# Shaping a nanobody against a PqqD family protein

A surface that mixes charged and nonpolar side chains poses a problem of balance. A binder gains by shielding nonpolar groups from water, but any charge it buries must find a partner to replace the water lost. Here the target was a PqqD family protein from Lactobacillus, and the binder a 117-residue nanobody. All structures and changes in binding were computed, not measured.

Target sequence: MNFNSKLIKNPMYKIRSFNDQKYLFSSTKAYKINQTAAFVWDELSKSPTYDKLYTALIEEYKNTDQKILRDDLEALINTYIKIGAVMALGD

Starting nanobody: QVQLVESGGGLVQAGDSLRLSCAASGRTFDAPELGWFRQAPGKERERVASIDGFVDVKDYADSVKGRFTISRDNAKRTLYLQMNTLKPEDTAVYYCAARRSRTETYWGQGTQVTVSS

Predicted complex (target, then binder):
């Protein structure tokens, strides 16, 4: 993953809350997501680079080891790309 | 301290169902990937099912699709494998796993599942 690539949301995916559970869904798919996934999804509205997104995550989760946050963010973004919810606009 | 503890294995007949549980303590339940693996005698350990830790994306080995279902209960910090329509070829030691990173995977001790014909 290139840290300078912009991360763009697929406009066909939306977040909704139902019975105190957050979901990310399109017309054909629905995924339960946790609070960290929801936070990152909201930050993606800014079409950030990976580096900017990581900075936002550190500020939100100040009491968590930064290496854990980095590994978690990388895994989460890879999953969002895999399911077609996010695209990296590459160099 | 990191622990994964499997339970629910046993001896059953072909066609039966079993539900395996994996209780996770510490930060293993928060790992980016949780899964079930199995190892039959004389075979390499193989992935059976996995679930993403942040987004509920599930994946299954072709040999178990339609018969097995992975799930988790976040409040109980427990991972499940529902095994329906069991076959003798499902006989194996089943392991719960948590992958923290590419190089850091935590394993349970395993639970034996034996399916007689």
């Amino acid at each position: 993953m290139n840290f300078n690539s912009k991360l763009i949301k697929n406009p066909m995916y939306k977040i909704r809350s139902f019975n105190d559970q957050k979901y990310l869904f399109s017309s054909t798919k629905a995924y339960k997501i946790n609070q960290t996934a929801a936070f990152v999804w909201d930050e993606l509205s800014k079409s950030p680079t990976y580096d900017k997104l990581y900075t936002a995550l550190i500020e939100e989760y100040k009491n968590t080891d930064q290496k854990i946050l980095r590994d978690d963010l990388e895994a989460l973004i890879n999953t969002y790309i895999k399911i077609g919810a996010v695209m990296a606009l590459g160099d | 301290q990191v622990q994964l503890v499997e339970s629910g294995g046993g001896l059953v007949q072909a066609g039966d169902s079993l539900r395996l549980s994996c209780a996770a303590s510490g930060r293993t339940f928060d790992a980016p990937e949780l899964g079930w693996f199995r190892q039959a005698p004389g075979k390499e350990r193989e992935r059976v099912a996995s679930i993403d830790g942040f987004v509920d994306v599930k994946d299954y080995a072709d040999s178990v699709k339609g018969r097995f279902t992975i799930s988790r209960d976040n409040a109980k910090r427990t991972l499940y494998l529902q095994m329906n329509t069991l076959k003798p070829e499902d006989t194996a030691v089943y392991y719960c796993a948590a992958r923290r990173s590419r190089t850091e995977t935590y394993w349970g001790q395993g639970t034996q599942v034996t399916v007689s014909s």

Residues are numbered sequentially along each chain, without an antibody numbering scheme. On the target, the site joined a strand and loop (Tyr31 to Asn34) to a helical surface bearing acidic Asp71, Asp72 and Glu74 alongside nonpolar Ala75, Leu76 and Ile83. The nanobody approached through its three binding loops, CDR1, CDR2 and CDR3. All mutations were in the nanobody, and each design was made from, and compared with, the best so far, called the parent sequence.

## Thr28→Ile, Leu34→Met and Asp56→Glu

For binding to the target, Thr28→Ile, Leu34→Met and Asp56→Glu together were predicted to be beneficial. Neither CDR1 position, 28 or 34, engaged the target before or after. In CDR2, Glu56 kept the aspartate's backbone hydrogen bond and packing with target Lys32.

Elsewhere, nanobody Asp52 gained a salt bridge to target Lys82 while losing its packing with Thr79. Nanobody Ser101 settled against target Asp71, and Arg102 paired with target Glu74. These contacts may explain the gain, but no single mutation could be credited. This design became the parent sequence.

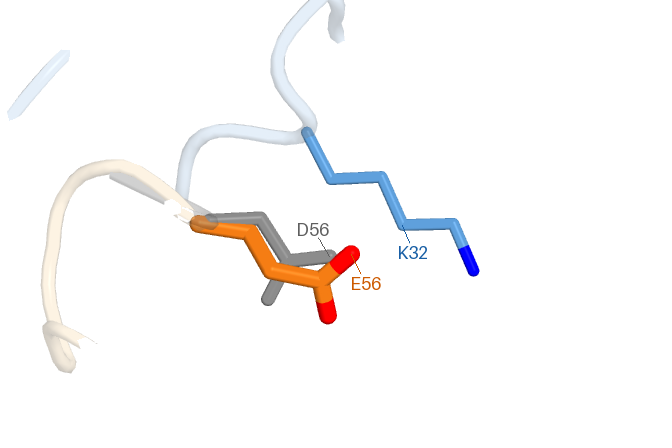
Asp56→Glu beside target Lys32, with the old side chain in gray, the new one in orange and target residues in blue. Dashes in these pictures mark polar contacts in a single prediction; the description keeps to bonds found in a majority of the models.

## Ser101→Tyr

In terms of predicted binding, Ser101→Tyr was a step backward from the parent sequence. The larger CDR3 side chain extended its reach from target Asp71 to Glu74 and Ala75, and nanobody Arg100 met target Ile68. However, the Asp52 salt bridge disappeared, as did packing between nanobody Phe54 and target Asn34. The ring may have won its contacts by unsettling the wider fit.

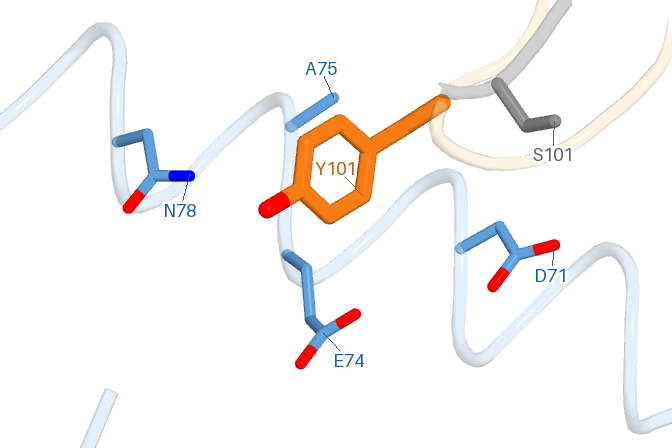
Ser101→Tyr with target Asp71, Glu74, Ala75 and Asn78.

## Phe54→Ser and Ser101→Tyr

The variant combining Phe54→Ser and Ser101→Tyr had lower predicted affinity. In CDR2, Phe54 had lain against target Asn34, Thr36, Asp72 and Leu76. Serine kept only the backbone hydrogen bond to Asn34, while Tyr101 repeated its earlier contacts. Since the tyrosine was unfavorable alone, the cost of removing the phenyl ring remained unclear.

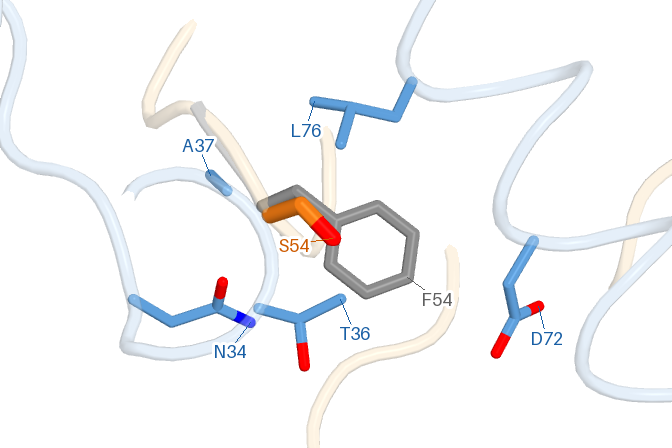
Phe54→Ser with target Asn34, Thr36, Ala37, Asp72 and Leu76.

## Val55→Leu, Arg102→Tyr and Glu104→Asp

Together, Val55→Leu, Arg102→Tyr and Glu104→Asp were predicted to be highly detrimental to binding. Val55 had nestled among target Tyr31, Ile33, Thr79 and Tyr80, and leucine lost Thr79. Tyr102 gave up the salt bridge to target Glu74, and Asp104 lost a faint contact with target Lys67. Nanobody Asp52 also lost its polar bonds, and Phe54 its packing with target Asn34. The damage could not be assigned to one mutation.

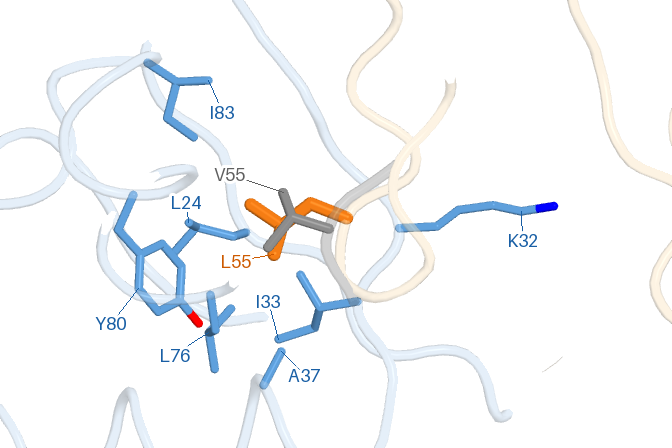
Val55→Leu amid target residues including Ile33, Leu76, Tyr80 and Ile83.

## Val55→Ile and Arg100→Met

Pairing Val55→Ile with Arg100→Met was a large step backward in predicted binding. Isoleucine kept the valine's neighbors and added target Leu76, but uncharged methionine could not replace the salt bridge from Arg100, in CDR3, to target Asp72. The Asp52 salt bridge also broke. Lost charge pairing was a plausible cause, although crowding at position 55 could not be excluded.

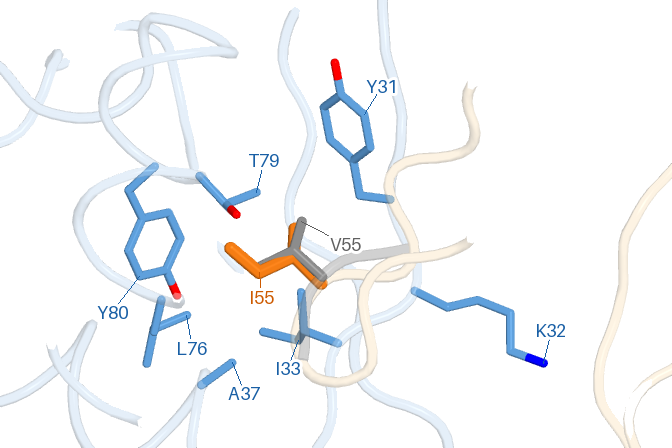
Val55→Ile amid target residues including Tyr31, Ile33, Leu76, Thr79 and Tyr80.

## Phe54→His

Phe54→His was computed to reduce affinity. Histidine retained the phenylalanine's contacts and even added a hydrogen bond to target Asn34, so the contacts alone did not explain the loss. A polar ring is harder to strip of water, and it probably suited target Leu76 less well.

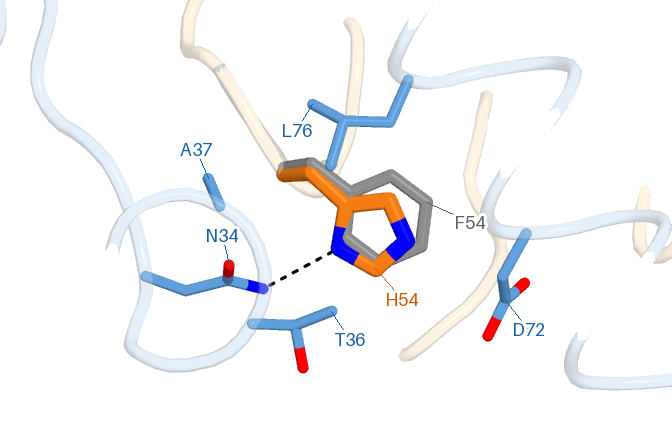
Phe54→His with target Asn34, Thr36, Ala37, Asp72 and Leu76.

## Phe54→Ile

For predicted binding, Phe54→Ile was strongly detrimental. The complex could no longer be modelled reliably, leaving no new contacts to interpret. Isoleucine is nonpolar but branched, which suggested that the flat shape of phenylalanine mattered as well as its hydrophobicity.

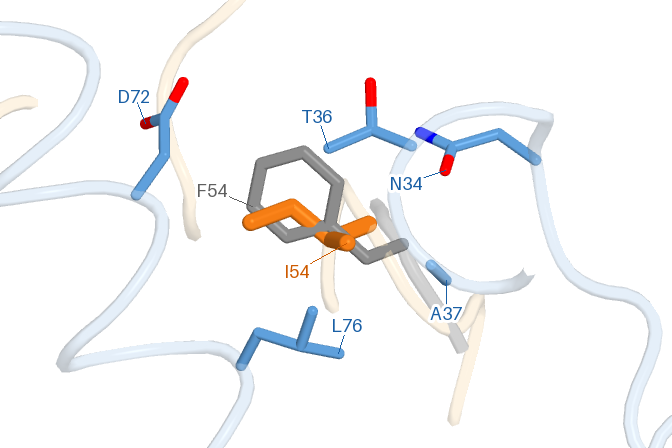
Position 54, the site of Phe54→Ile, with target Asn34, Thr36, Ala37, Asp72 and Leu76.

## Arg100→Lys and Arg102→Ser

With Arg100→Lys and Arg102→Ser, predicted binding fell far behind that of the parent sequence. Lys100 kept the positive charge but failed to hold target Asp72. Ser102 exchanged the Glu74 salt bridge for a glancing contact with target Asp71, which nanobody Ser101 no longer met. Arginine's reach and broad guanidinium group may matter beyond its charge, though the two mutations were not separated.

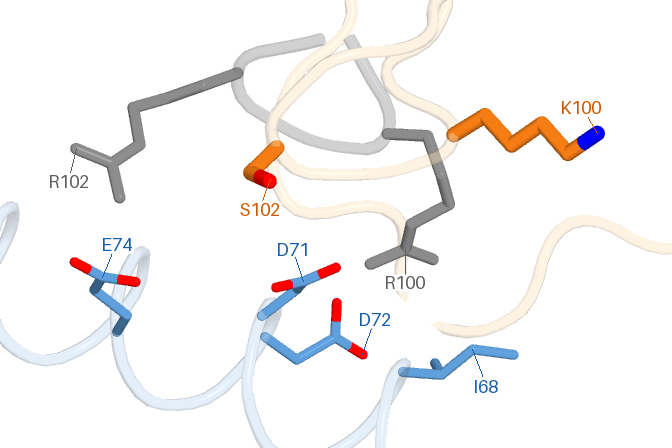
Arg100→Lys and Arg102→Ser with target Ile68, Asp71, Asp72 and Glu74.

## Pro32→Tyr and Arg100→His

The Pro32→Tyr, Arg100→His variant had sharply reduced predicted affinity. In CDR1, proline had rested against target Ala75, whereas tyrosine found no lasting partner. The shorter, mostly neutral His100 reached target Asp72 with a hydrogen bond in place of the salt bridge. Either change could have contributed.

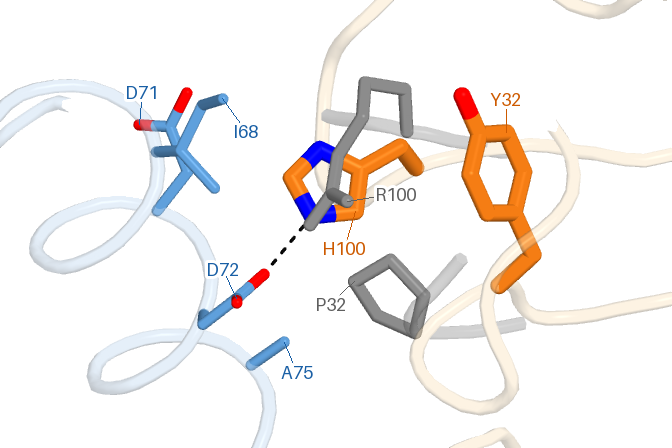
Pro32→Tyr and Arg100→His with target Ile68, Asp71, Asp72 and Ala75.

## Glu56→Tyr, Arg100→Leu and Ser101→Asp

In combination, Glu56→Tyr, Arg100→Leu and Ser101→Asp were predicted to be very harmful to binding. No dependable arrangement of the complex emerged. The original residues had engaged target Lys32, Asp72 and Asp71, respectively. Removing a positive charge and adding a negative one near the acidic helix was a likely liability, but the role of Tyr56 was unresolved.

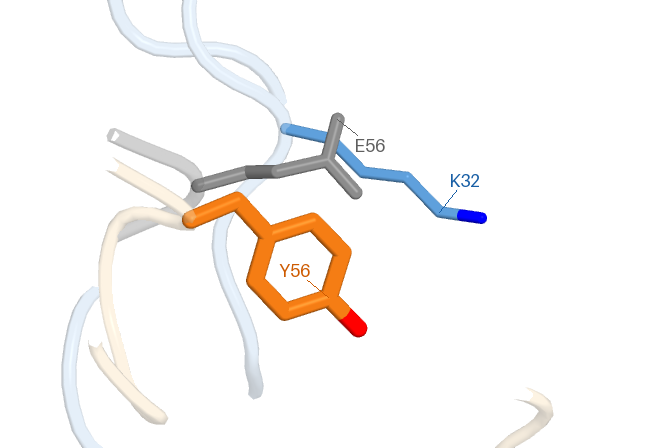
Position 56, the site of Glu56→Tyr, beside target Lys32.

## Pro32→Leu

Pro32→Leu was a major setback for predicted binding. Leucine still met target Ala75 but also pressed against Asp71 and Asp72, while nanobody Ser101 lost its contact with Asp71. Nonpolar bulk beside carboxylates may have been costly, as may the loss of proline's restraint on the loop. Both tested replacements were larger and less constrained than proline.

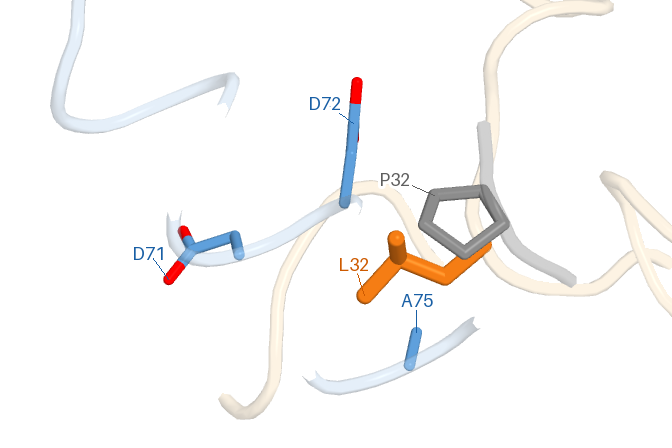
Pro32→Leu with target Asp71, Asp72 and Ala75.

## Arg100→Ile

Arg100→Ile was an affinity-reducing change in the model. The salt bridge to target Asp72 vanished with nothing in its place, and nanobody Phe54 lost contact with target Thr36. This mutation isolated the value of Arg100. Its penalty was smaller than those of the earlier combinations, suggesting that their other mutations might have added costs.

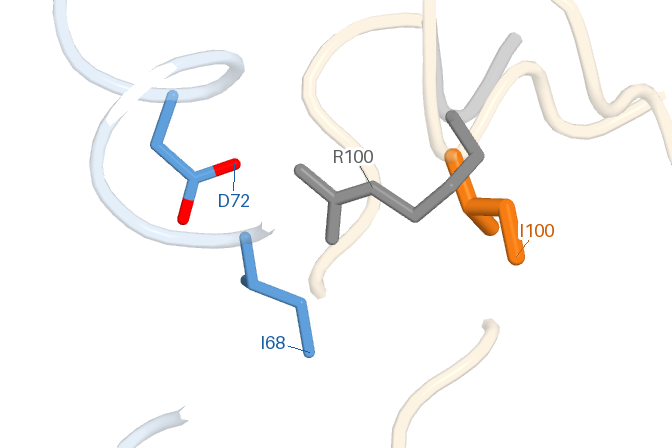
Arg100→Ile with target Ile68 and Asp72.

## Gly53→Ser and Val57→Met

Gly53→Ser with Val57→Met was predicted to be neutral for binding. In CDR2, Ser53 turned a marginal contact with target Asn34 into a hydrogen bond involving the backbone. Met57 left target Tyr31 for Lys82 and Ile83. Meanwhile, nanobody Asp52 lost its polar bonds, and Phe54 traded packing with target Asn34 for Ala75. Gains and losses apparently balanced, and the parent sequence was retained.

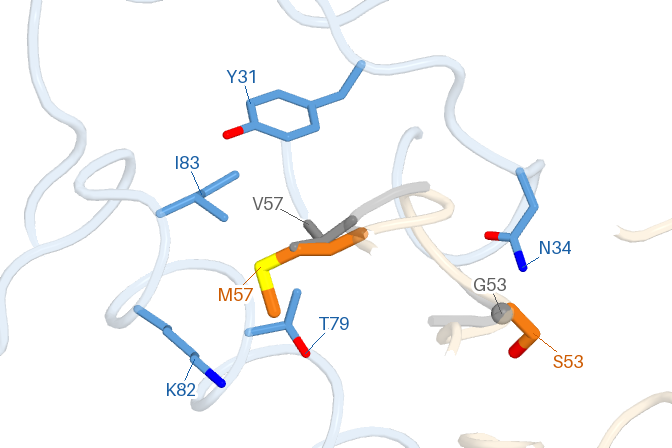
Gly53→Ser and Val57→Met with target Tyr31, Asn34, Thr79, Lys82 and Ile83.

## Asp52→Gly

In terms of predicted binding, Asp52→Gly was an improvement over the parent sequence. Yet glycine surrendered the hydrogen bond to target Thr79 and the salt bridge to Lys82, and nanobody Phe54 lost target Thr36. The contacts therefore did not explain the gain. Perhaps the aspartate's bonds never repaid the cost of dehydrating it, or glycine let CDR2 relax. This design became the parent sequence.

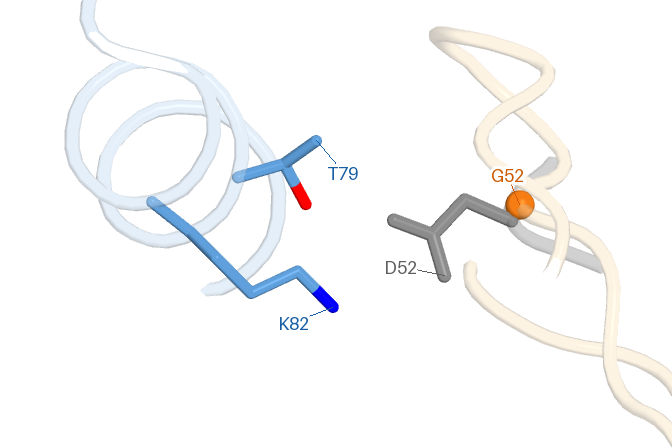
Asp52→Gly with target Thr79 and Lys82.

## Arg102→Pro

Arg102→Pro left predicted affinity about unchanged. In the new parent sequence, Arg102 only grazed target Glu74, so proline, which made no persistent contact, apparently had little to lose. The mutation was not carried forward.

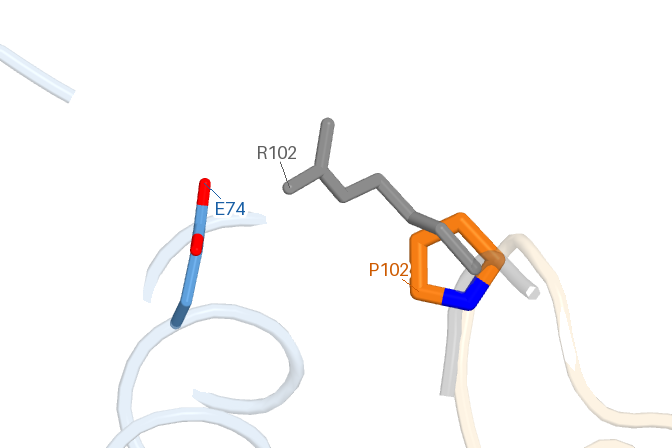
Arg102→Pro beside target Glu74.

## Phe54→Ile and Ser101→Thr

Together, Phe54→Ile and Ser101→Thr were predicted to be severely detrimental to binding. This time Ile54 could be placed, keeping the backbone hydrogen bond and packing with target Asn34, Asp72 and Leu76 while adding Ala37. Thr101 only brushed target Asp71, and nanobody Val57 lost target Ile83. Threonine may have contributed, but the result agreed with the earlier penalty for Ile54 alone.

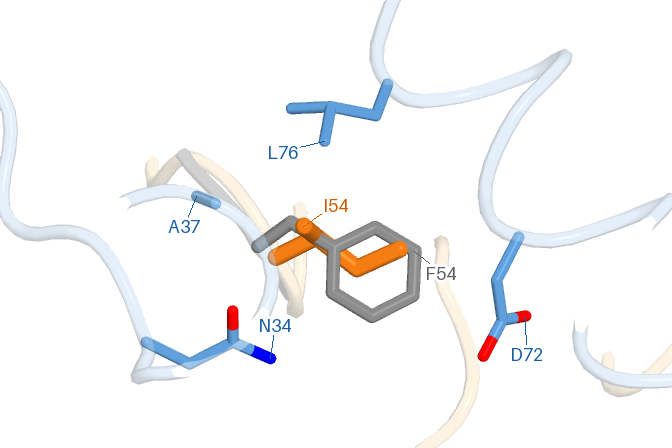
Phe54→Ile with target Asn34, Ala37, Asp72 and Leu76.

## Ala31→Ser and Gly53→Tyr

Ala31→Ser with Gly53→Tyr was a step forward in predicted binding. Nanobody position 31 stayed clear of the target, and Tyr53, like glycine, only skimmed target Asn34. The changes in contact lay elsewhere. Nanobody Asp59 formed a salt bridge to target Lys82, Phe54 shifted its packing from target Asn34 to Thr36, and Val57 lost target Ile83. The effect was probably indirect and could not be assigned to either mutation. The pair entered the parent sequence.

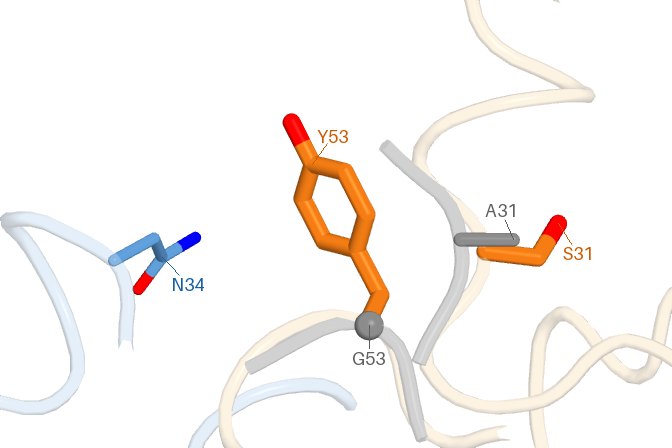
Ala31→Ser and Gly53→Tyr, with target Asn34.

## Ser101→Asp and Glu104→Asp

The Ser101→Asp, Glu104→Asp variant had reduced predicted affinity. Asp101 gained a salt bridge to target Lys67 but remained against target Asp71, bringing like charges together. Asp104 lost the glutamate's slight contact with Lys67, and the bridge from nanobody Asp59 to target Lys82 disappeared. Repulsion may have outweighed the new pairing, although neither mutation was tested alone.

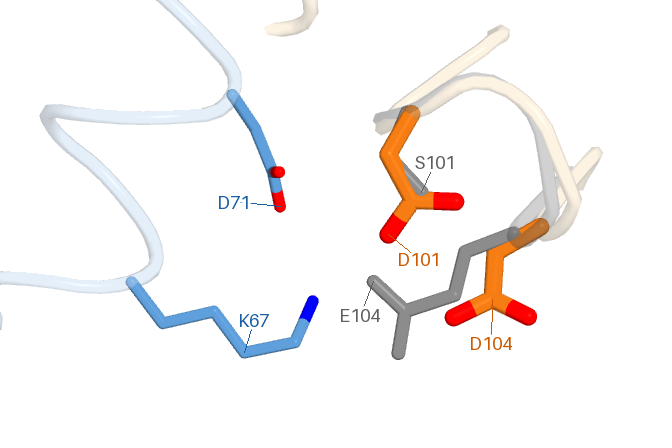
Ser101→Asp and Glu104→Asp with target Lys67 and Asp71.

## The resulting nanobody

The best design carried Thr28→Ile, Ala31→Ser, Leu34→Met, Asp52→Gly, Gly53→Tyr and Asp56→Glu. It was predicted to bind far better than the starting nanobody, with a confidently modelled interface.

Final sequence: QVQLVESGGGLVQAGDSLRLSCAASGRIFDSPEMGWFRQAPGKERERVASIGYFVEVKDYADSVKGRFTISRDNAKRTLYLQMNTLKPEDTAVYYCAARRSRTETYWGQGTQVTVSS

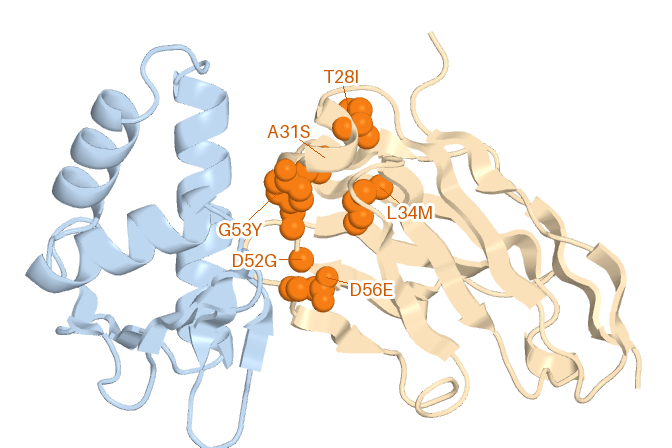
The final complex, with the target in pale blue, the nanobody in pale orange and side chains that differ from the start as orange spheres.

## What this target asks of a binder

The predictions favored a CDR2 whose backbone, at positions 54 and 56, hydrogen-bonded to target Asn34 and Lys32. Position 54 did best with a flat, nonpolar phenylalanine against target Thr36, Asp72 and Leu76. Valine at 55 fitted among target Tyr31, Ile33, Thr79 and Tyr80, though larger residues were tested only in combinations. Val57 also covered target Tyr31. Glycine was preferred to aspartate at 52, and Asp59 ultimately paired with target Lys82.

Along the acidic helix, the predictions favored Arg100 opposite target Asp72, a small, neutral Ser101 against Asp71, and a compact Pro32 against Ala75. Arg102 paired with target Glu74 in the final design but had appeared replaceable in an earlier parent.

The changes to avoid, by these predictions, were polar or branched replacements for Phe54, loss of Arg100, added bulk at nanobody positions 32 and 101, and probably negative charge beside target Asp71. Extra contacts alone were a poor guide, since several designs gained them while losing predicted affinity.